# Fitting a helical minibinder to a peptidase A2 domain

A surface made of strands and loops poses a mixed chemical problem: nonpolar side chains lie beside exposed backbone groups, and a binder that covers them displaces the water those groups bond to. The target here is such a surface on a bacterial peptidase A2 domain-containing protein.

Target sequence: MSDLNRYTYISTDPGLGEAGFRPMLPLCLFHQQNSVTGSGLLDTGASVNVMPYDLGIALGYEWERQTTALSLTGNLSQYEARVVLAEAIVGQFEPVRFVFAWTQAKNLPLILGQVNFFIEFDVCFSRSQLSFDVNRKQL

Starting minibinder, 80 residues: MKSIREQIDEAKTPKDAVKILLSASPEEQKELIDYLFEKAGLTNSKMREQIYKNMLNPKEPNAINLAASQMSYLFYQYKK

Computed backbone of the complex, before any changes:
């Protein structure tokens, strides 16, 4: 049986050569009756998960109806975002509820950050082998 | 020998469902995917085509991992 917890870095910008390889995690997100399959950038430097505008629309969120703002820190401090919740399925693990800062930016990848992706999952990055392993956090 | 439909009906976890998918022949994989979409009442043809594509192209980066997430989702919807 293949190790389904192991993933390959993928080239997101072929013009950058080695610098274009990113740890993109495939996952399924769903909210109510809507689902989206995609991939998120694993970003240990991001304080929160960030959801691009069109993905939130595809999950059925309406911008005007989200009333909880999330203030971001660091290099994201100049952005306002609105809180959304979605269920996430990573590989064969049970669904996990993620919180996202939903932004109106459209040229942003889905970002998986400290709150709450890295709270829920442990990751080992093996950049020299262009691979990473994802496991559910032990309690 | 149990049919693919019997196997998935007896499965208890997404992990079991993914194992069934990955162990099946291409014809059985298609039958399983179609069965789960029908039983869950899902009409998302884009997701169905994506799973078929990933199973036919297992050498593409993370194709099997993505198919596993999609199968887990289908199983979760089927068993709800």
């Amino acid at each position: 049986m293949s190790d389904l917890n192991r993933y390959t870095y993928i080239s997101t910008d072929p013009g950058l050569g080695e610098a274009g390889f990113r740890p993109m995690l495939p996952l399924c997100l769903f909210h109510q009756q809507n689902s989206v399959t995609g991939s998120g950038l694993l970003d240990t430097g991001a304080s929160v998960n960030v959801m691009p505008y069109d993905l939130g629309i595809a999950l059925g969120y309406e911008w005007e109806r989200q009333t909880t703002a999330l203030s971001l820190t660091g290099n994201l401090s100049q952005y306002e975002a609105r809180v959304v919740l979605a269920e996430a399925i990573v590989g064969q693990f049970e669904p996990v509820r993620f919180v996202f800062a939903w932004t109106q930016a459209k040229n942003l990848p889905l970002i998986l950050g400290q709150v709450n992706f890295f709270i829920e999952f442990d990751v080992c990055f093996s950049r020299s082998q262009l691979s990473f392993d994802v496991n559910r956090k032990q309690l | 020998m149990k049919s693919i439909r019997e196997q998935i009906d007896e499965a208890k976890t997404p992990k079991d469902a993914v194992k069934i998918l990955l162990s099946a022949s291409p014809e059985e994989q298609k039958e399983l995917i179609d069965y789960l979409f029908e039983k869950a009442g899902l009409t998302n043809s884009k997701m169905r085509e994506q799973i078929y594509k990933n199973m036919l192209n297992p050498k593409e980066p993370n194709a099997i991992n993505l198919a596993a997430s999609q199968m887990s989702y289908l199983f979760y919807q089927y068993k709800k």

At the start, the binder's helix 5 lies across the target's strands and the loop around target Gly91, flanked by binder helix 2 and the loop preceding helix 5.

All structures and outcomes are computed, not measured, with each effect reflecting how a predicted interface scores. Each design is made from and compared with the current lead, initially the starting sequence. Changes always refer to binder residues.

## 1. Asn62→Lys

Q: Is predicted binding worse or better with Asn62→Lys?

A: Far worse, so the lead stays. In the loop before helix 5, Asn62 hydrogen-bonds to the backbone of target Thr8 and rests against Tyr7 and Pro26. Long, charged lysine may suit that niche poorly, but its complex is too uncertain for contacts to be read.

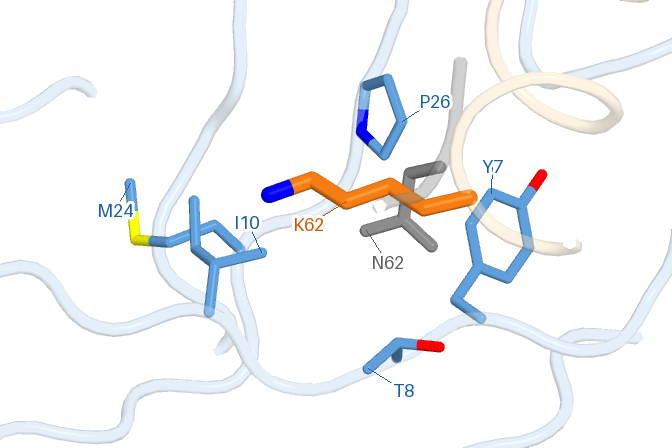
Asn62→Lys laid onto the earlier pose, with the old side chain gray, the new one orange and target residues, including Tyr7, Thr8 and Pro26, blue. Here and below, any dashes link polar atoms that lie close in one sampled model; a bond that most other predictions lack is treated as absent in the text.

## 2. Asn65→Trp

Q: Does Asn65→Trp improve predicted binding, or is it a liability?

A: It's a liability, and is dropped. On helix 5, Asn65 hydrogen-bonds to the backbone of target Leu4 and Arg6. Tryptophan keeps the Arg6 bond and reaches target Asn5 and Gln92, but Leu4 loses both its bond and its contact with binder Leu22. A new salt bridge from binder Lys15 to target Asp3 apparently cannot compensate.

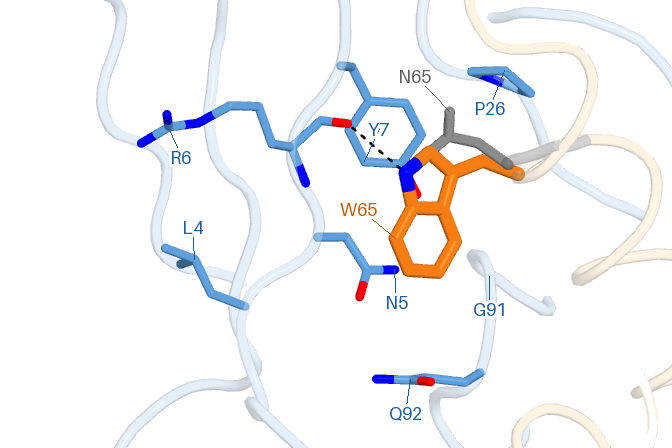
Asn65→Trp beside target Leu4, Asn5, Arg6, Tyr7 and Gln92.

## 3. Asn62→Leu + Gln77→Phe

Q: In the model, does Asn62→Leu + Gln77→Phe tighten or loosen the complex?

A: It loosens the modelled complex, and neither change is kept. Leucine touches target Tyr7, Ile10 and Pro26, but its side chain cannot hydrogen-bond to Thr8. On helix 5, Phe77 settles against target Phe30, which glutamine only grazed. The lost bond may outweigh the added nonpolar contact, though the changes are not separated.

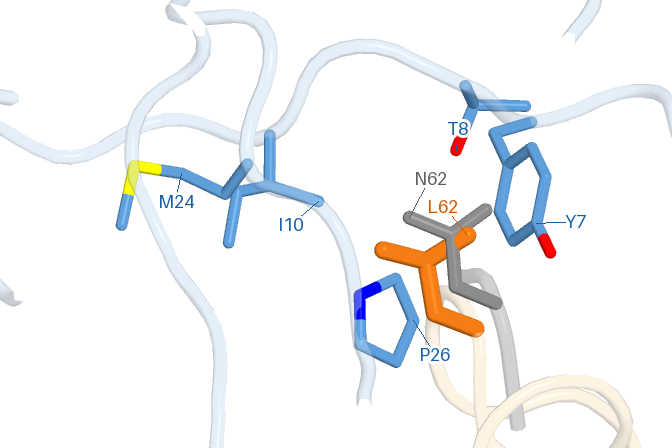
Asn62→Leu beside target Tyr7, Thr8, Ile10 and Pro26.

## 4. Tyr76→Arg

Q: Is computed binding worse or better with Tyr76→Arg?

A: Worse, so tyrosine stays. Its ring, on helix 5, lies against target Phe30 and Pro95. Arginine leaves Phe30, forming a salt bridge with target Glu94 and hydrogen bonds to the Gln92 and Phe93 backbone, while binder Pro14, Leu22 and Ala68 lose contacts. Polar bonds must compete with water, and here they seem worth less than the packing surrendered.

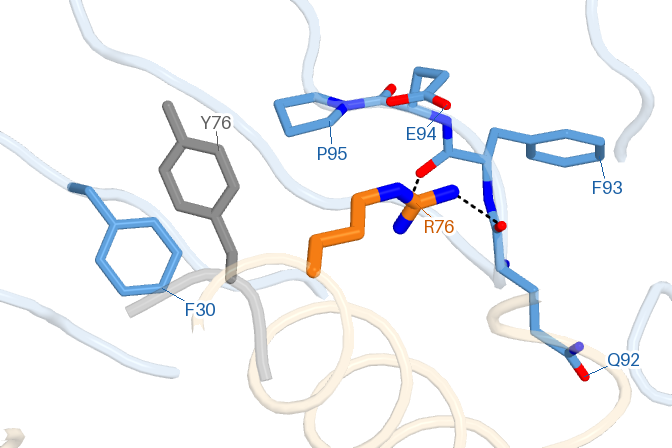
Tyr76→Arg beside target Phe30, Glu94 and Pro95.

## 5. Pro14→Asn

Q: Does Pro14→Asn improve modelled binding, or is it a liability?

A: It improves modelled binding and becomes the current lead. On helix 2, proline simply leans on target Glu94. Asparagine keeps that contact, hydrogen-bonds to the backbone of target Phe93, and bonds to Glu94 through its own backbone. Proline has neither a polar side chain nor a backbone NH, which plausibly explains the gain.

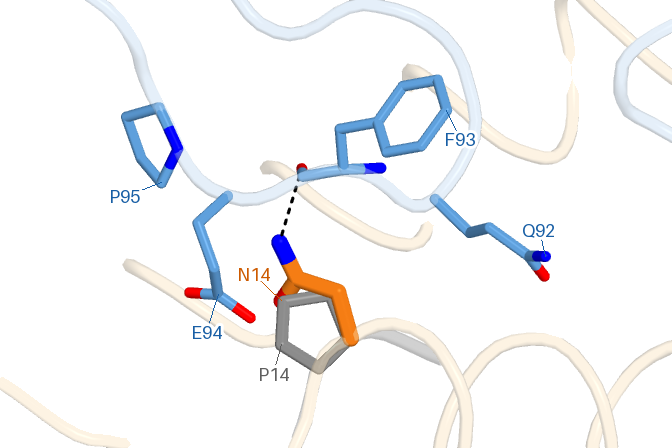
Pro14→Asn beside target Gln92, Phe93 and Glu94.

## 6. Val18→Ala + Ser69→Glu

Q: Does Val18→Ala + Ser69→Glu tighten or loosen the computed complex?

A: It loosens it greatly, and both are discarded. On helix 2, alanine hardly reaches target Gln92, where valine rested. On helix 5, glutamate trades serine's bond to the target Gly91 backbone for bonds to Leu27 and Cys28, while binder Ala68 and Gln70 lose packing. Crowding a charge into this central spot may be costly, but either change could contribute.

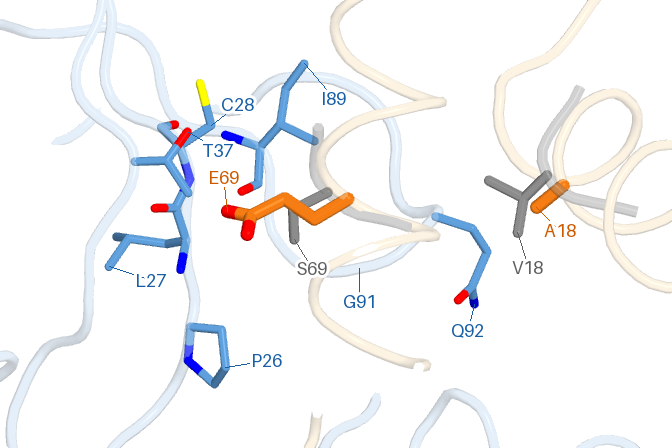
Val18→Ala + Ser69→Glu with target Leu27, Cys28, Gly91 and Gln92.

## 7. Tyr73→Phe

Q: Is predicted binding worse or better with Tyr73→Phe?

A: Neither; it is about the same, and the lead keeps tyrosine. From helix 5, both rings cover target Cys28, Phe30, Ser35 and Ile89, suggesting that the hydroxyl adds little in this lead.

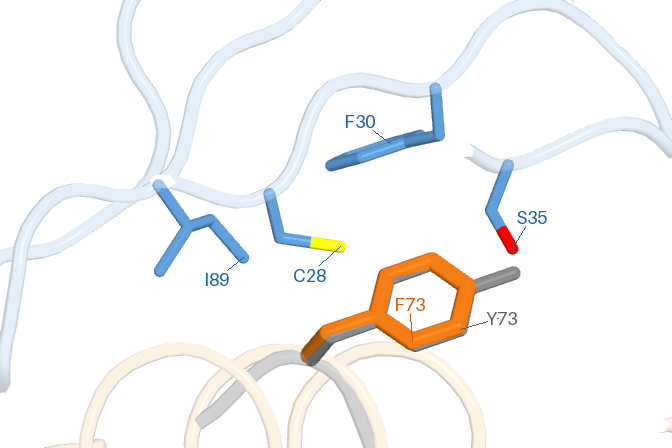
Tyr73→Phe among target Cys28, Phe30, Ser35 and Ile89.

## 8. Asn14→Ser + Asn62→Trp

Q: Does Asn14→Ser + Asn62→Trp improve expected binding, or is it a liability?

A: It's a liability, so both asparagines remain. Serine bonds to the target Gln92 backbone but lets go of Phe93 and Glu94. Tryptophan bonds to the target backbone at Met24 instead of Thr8, and binder Asn65 loses its bond to target Leu4. Either rearrangement could account for the decline.

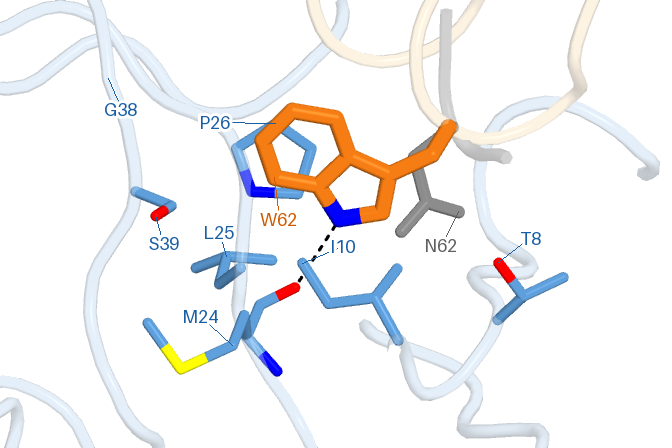
Asn62→Trp with target Thr8, Ile10, Met24, Pro26 and Ser39.

## 9. Asn62→Asp + Tyr76→Phe

Q: In the model, does Asn62→Asp + Tyr76→Phe tighten or loosen the complex?

A: It loosens the modelled complex and is set aside. Aspartate still bonds to target Thr8 but no longer lies against Pro26, while phenylalanine retains target Phe30 and Pro95. The lost packing or new charge may be responsible, though the missing hydroxyl cannot be excluded.

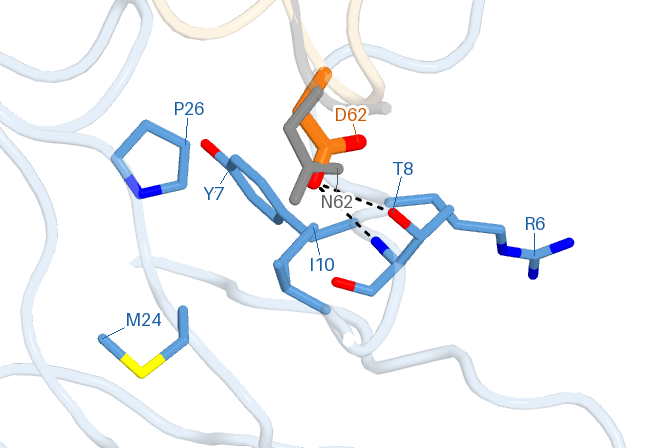
Asn62→Asp beside target Tyr7, Thr8 and Pro26.

## 10. Lys46→Glu

Q: Is computed binding worse or better with Lys46→Glu?

A: Neither; it is essentially unchanged, and lysine stays. Neither side chain at this helix 4 position makes lasting contact with the target, which probably explains why reversing the charge matters so little.

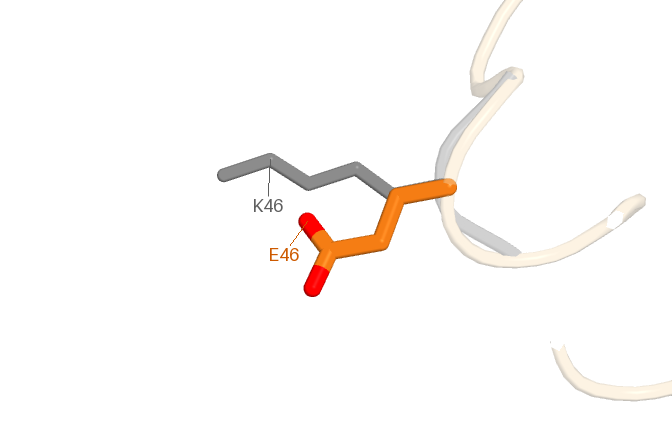
Lys46→Glu, with no target residue close enough to draw.

## 11. Tyr73→Ile

Q: Does Tyr73→Ile improve predicted binding, or is it a liability?

A: It's a large liability, and is dropped. Isoleucine still meets target Cys28, Phe30 and Ile89 but misses Ser35. Since phenylalanine is tolerated, this patch seems to need the reach and flat face of a ring, which a shorter, branched side chain lacks.

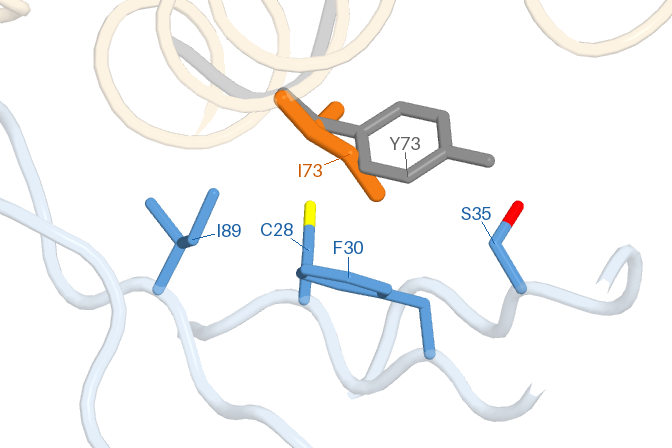
Tyr73→Ile among target Cys28, Phe30, Ser35 and Ile89.

## 12. Asn14→Arg

Q: Does Asn14→Arg tighten or loosen the modelled complex?

A: It loosens it, so asparagine stays. Arginine touches target Glu94 without forming a salt bridge, and the hydrogen bonds to Phe93 and Glu94 disappear. A nearby opposite charge appears to be a poor substitute for a well-placed amide.

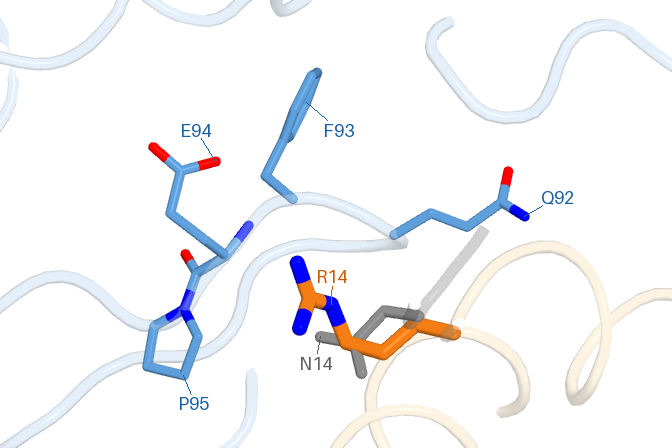
Asn14→Arg beside target Phe93, Glu94 and Pro95.

## 13. Ile51→Leu

Q: Is predicted binding worse or better with Ile51→Leu?

A: Better, and Leu51 joins Asn14 in the current lead. Neither isomer steadily touches the target from this helix 4 position, although binder Ser69 gains a bond to the backbone of target Ile89. Leucine may adjust how the binder's helices sit together, but direct contacts do not explain the gain.

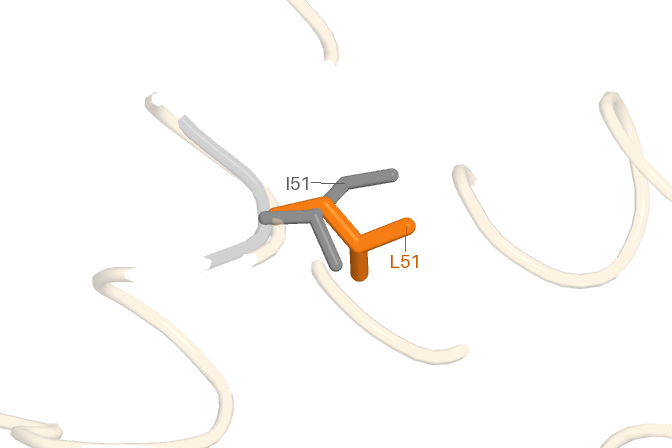
Ile51→Leu, with no target residue near enough to show.

## 14. Asn14→Ser

Q: Does Asn14→Ser alone improve computed binding, or is it a liability?

A: It's a liability, and is not kept. Serine only brushes target Gln92 and Glu94, and seems too short to reproduce asparagine's bond to Phe93. This change may therefore also have contributed to the decline in design 8.

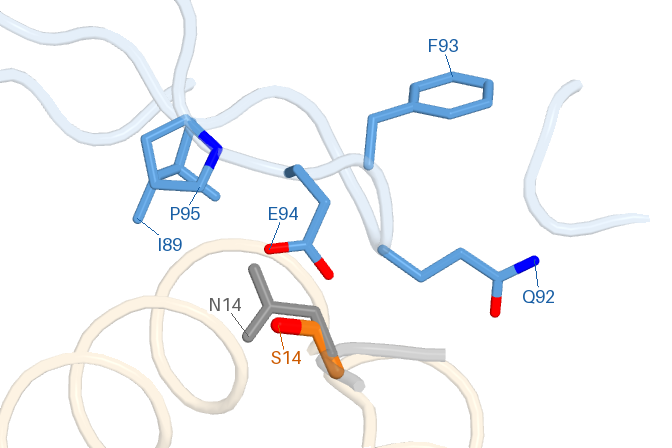
Asn14→Ser beside target Gln92, Phe93 and Glu94.

## 15. Val18→Asn + Tyr73→Val

Q: In the model, does Val18→Asn + Tyr73→Val tighten or loosen the complex?

A: It loosens the modelled complex, and the lead stands. Binder Asn18 preserves contact with target Gln92, but binder Val73 reaches only target Cys28 and Ile89, giving up Phe30 and Ser35. That fits a preference for a ring at 73, although this pair does not isolate it.

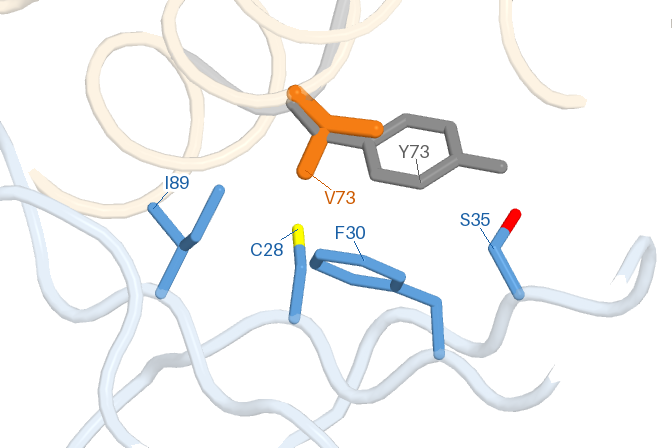
Tyr73→Val with target Cys28, Phe30, Ser35 and Ile89.

## 16. Val18→Gln + Ser72→Phe

Q: Is expected binding worse or better with Val18→Gln + Ser72→Phe?

A: Far worse; both are dropped. Glutamine adds contact with target Leu4. On helix 5, phenylalanine lies against target Gly91 and Gln92 but forfeits serine's bond to the Gly91 backbone. Binder Lys15 and Ala68 also lose hold of this loop, suggesting that the combined bulk disturbs a close fit.

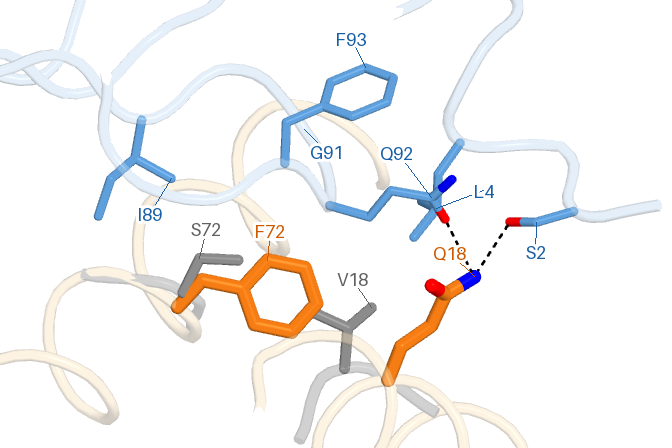
Val18→Gln + Ser72→Phe with target Leu4, Gly91 and Gln92.

## 17. Asn62→Ser + Asn65→Leu

Q: Does Asn62→Ser + Asn65→Leu improve predicted binding, or is it a liability?

A: It's a severe liability, and the lead stays. Serine merely grazes target Pro26, while leucine offers only packing against target Leu4 and Tyr7. The bonds to the target backbone at Leu4, Arg6 and Thr8 vanish, as do those from binder Ser69 to target Ile89 and Gly91. Together, the asparagines may help seat helix 5.

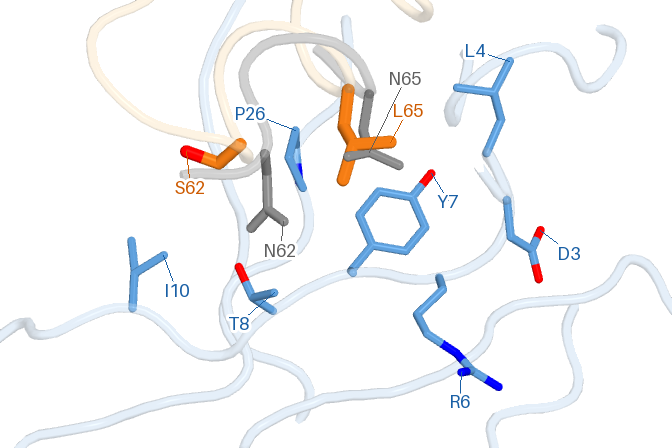
Asn62→Ser + Asn65→Leu with target Leu4, Arg6, Tyr7, Thr8 and Pro26.

## 18. Tyr52→Glu + Leu66→Ala

Q: Does Tyr52→Glu + Leu66→Ala tighten or loosen the computed complex?

A: It tightens it, and both changes enter the current lead. Position 52, on helix 4, has no stable target contact before or after. On helix 5, alanine keeps target Pro26 but releases Thr37. Binder Met47 and Gln50 now reach that threonine, and binder Asn44 bonds to the target Ser35 backbone.

The smaller side chain may let helix 4 approach, though neither change can be credited alone. The gain comes even though binder Asn14 loses its contacts with target Glu94, and binder Ser69 its bond to target Ile89.

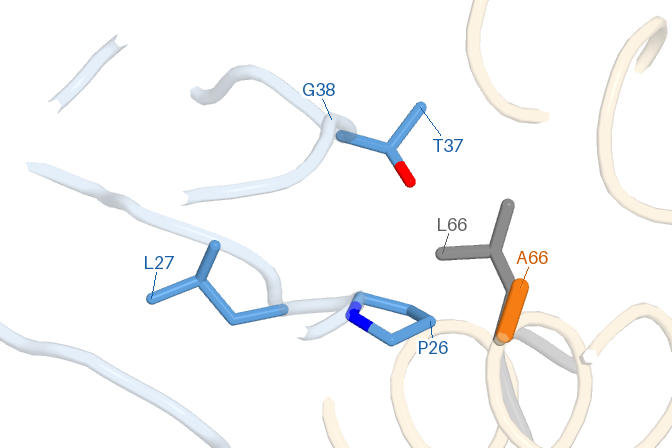
Leu66→Ala beside target Pro26, Leu27 and Thr37.

## 19. Asn65→Ala + Ala66→Ile

Q: Is predicted binding worse or better with Asn65→Ala + Ala66→Ile?

A: Worse, so neither is kept. Alanine touches target Tyr7 but loses the bonds to the Leu4 and Arg6 backbone. Isoleucine still meets only target Pro26, while binder Asn44 loses its bond to target Ser35 and binder Met47 leaves target Thr37. Binder Asn14 regains target Glu94, but lost bonds, renewed bulk or both probably outweigh that.

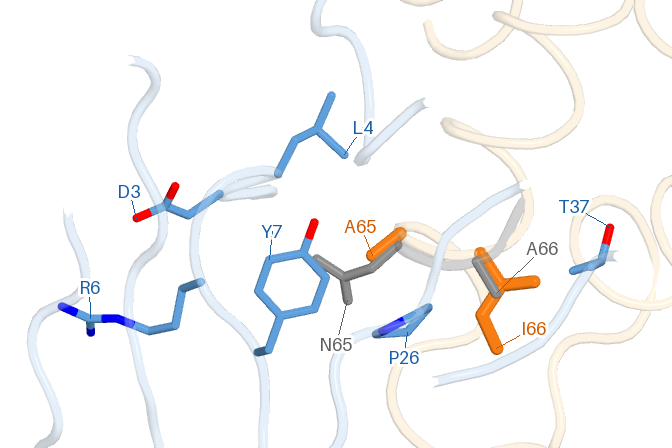
Asn65→Ala + Ala66→Ile with target Leu4, Arg6, Tyr7, Pro26 and Thr37.

## The final lead

Design 18 is the best overall. It carries Pro14→Asn + Ile51→Leu + Tyr52→Glu + Leu66→Ala and is predicted to bind far better than the start, with a confidently modelled interface.

Final sequence: MKSIREQIDEAKTNKDAVKILLSASPEEQKELIDYLFEKAGLTNSKMREQLEKNMLNPKEPNAINAAASQMSYLFYQYKK

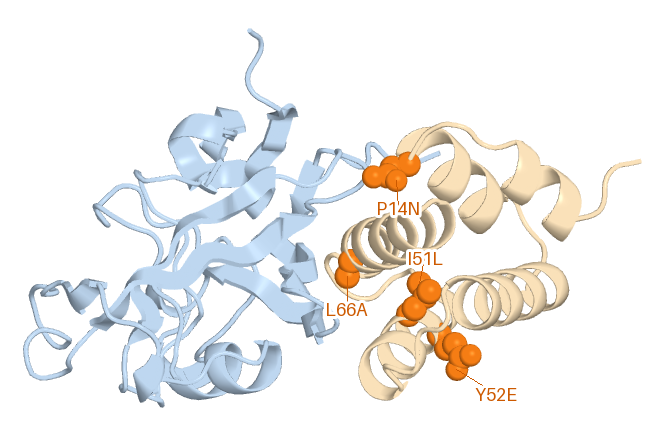
The whole final complex, with the target pale blue, the binder pale orange and side chains that differ from the start as orange spheres.

## What this target wants from a binder

The predictions favor compact, neutral polar side chains facing the target's backbone: binder Asn14 at target Phe93, Asn62 at target Thr8, Asn65 at target Leu4 and Arg6, and Ser72 at target Gly91. A small serine also appears to suit binder position 69. Single changes support each asparagine, whereas the evidence for the serines comes only from pairs.

Around target Phe30, the predictions favor aromatic rings. Tyrosine or phenylalanine at binder position 73 spans target Cys28, Phe30, Ser35 and Ile89, and tyrosine at 76 bridges target Phe30 and Pro95. Binder Leu51 is also favored, as is Ala66 together with Glu52, a pairing that accompanies new helix 4 contacts with target Thr37.

The predictions argue against trading backbone hydrogen bonds for bulk or charge, and against replacing the rings with branched or charged side chains. A new salt bridge or extra packing should be weighed against the contacts it displaces across the whole interface.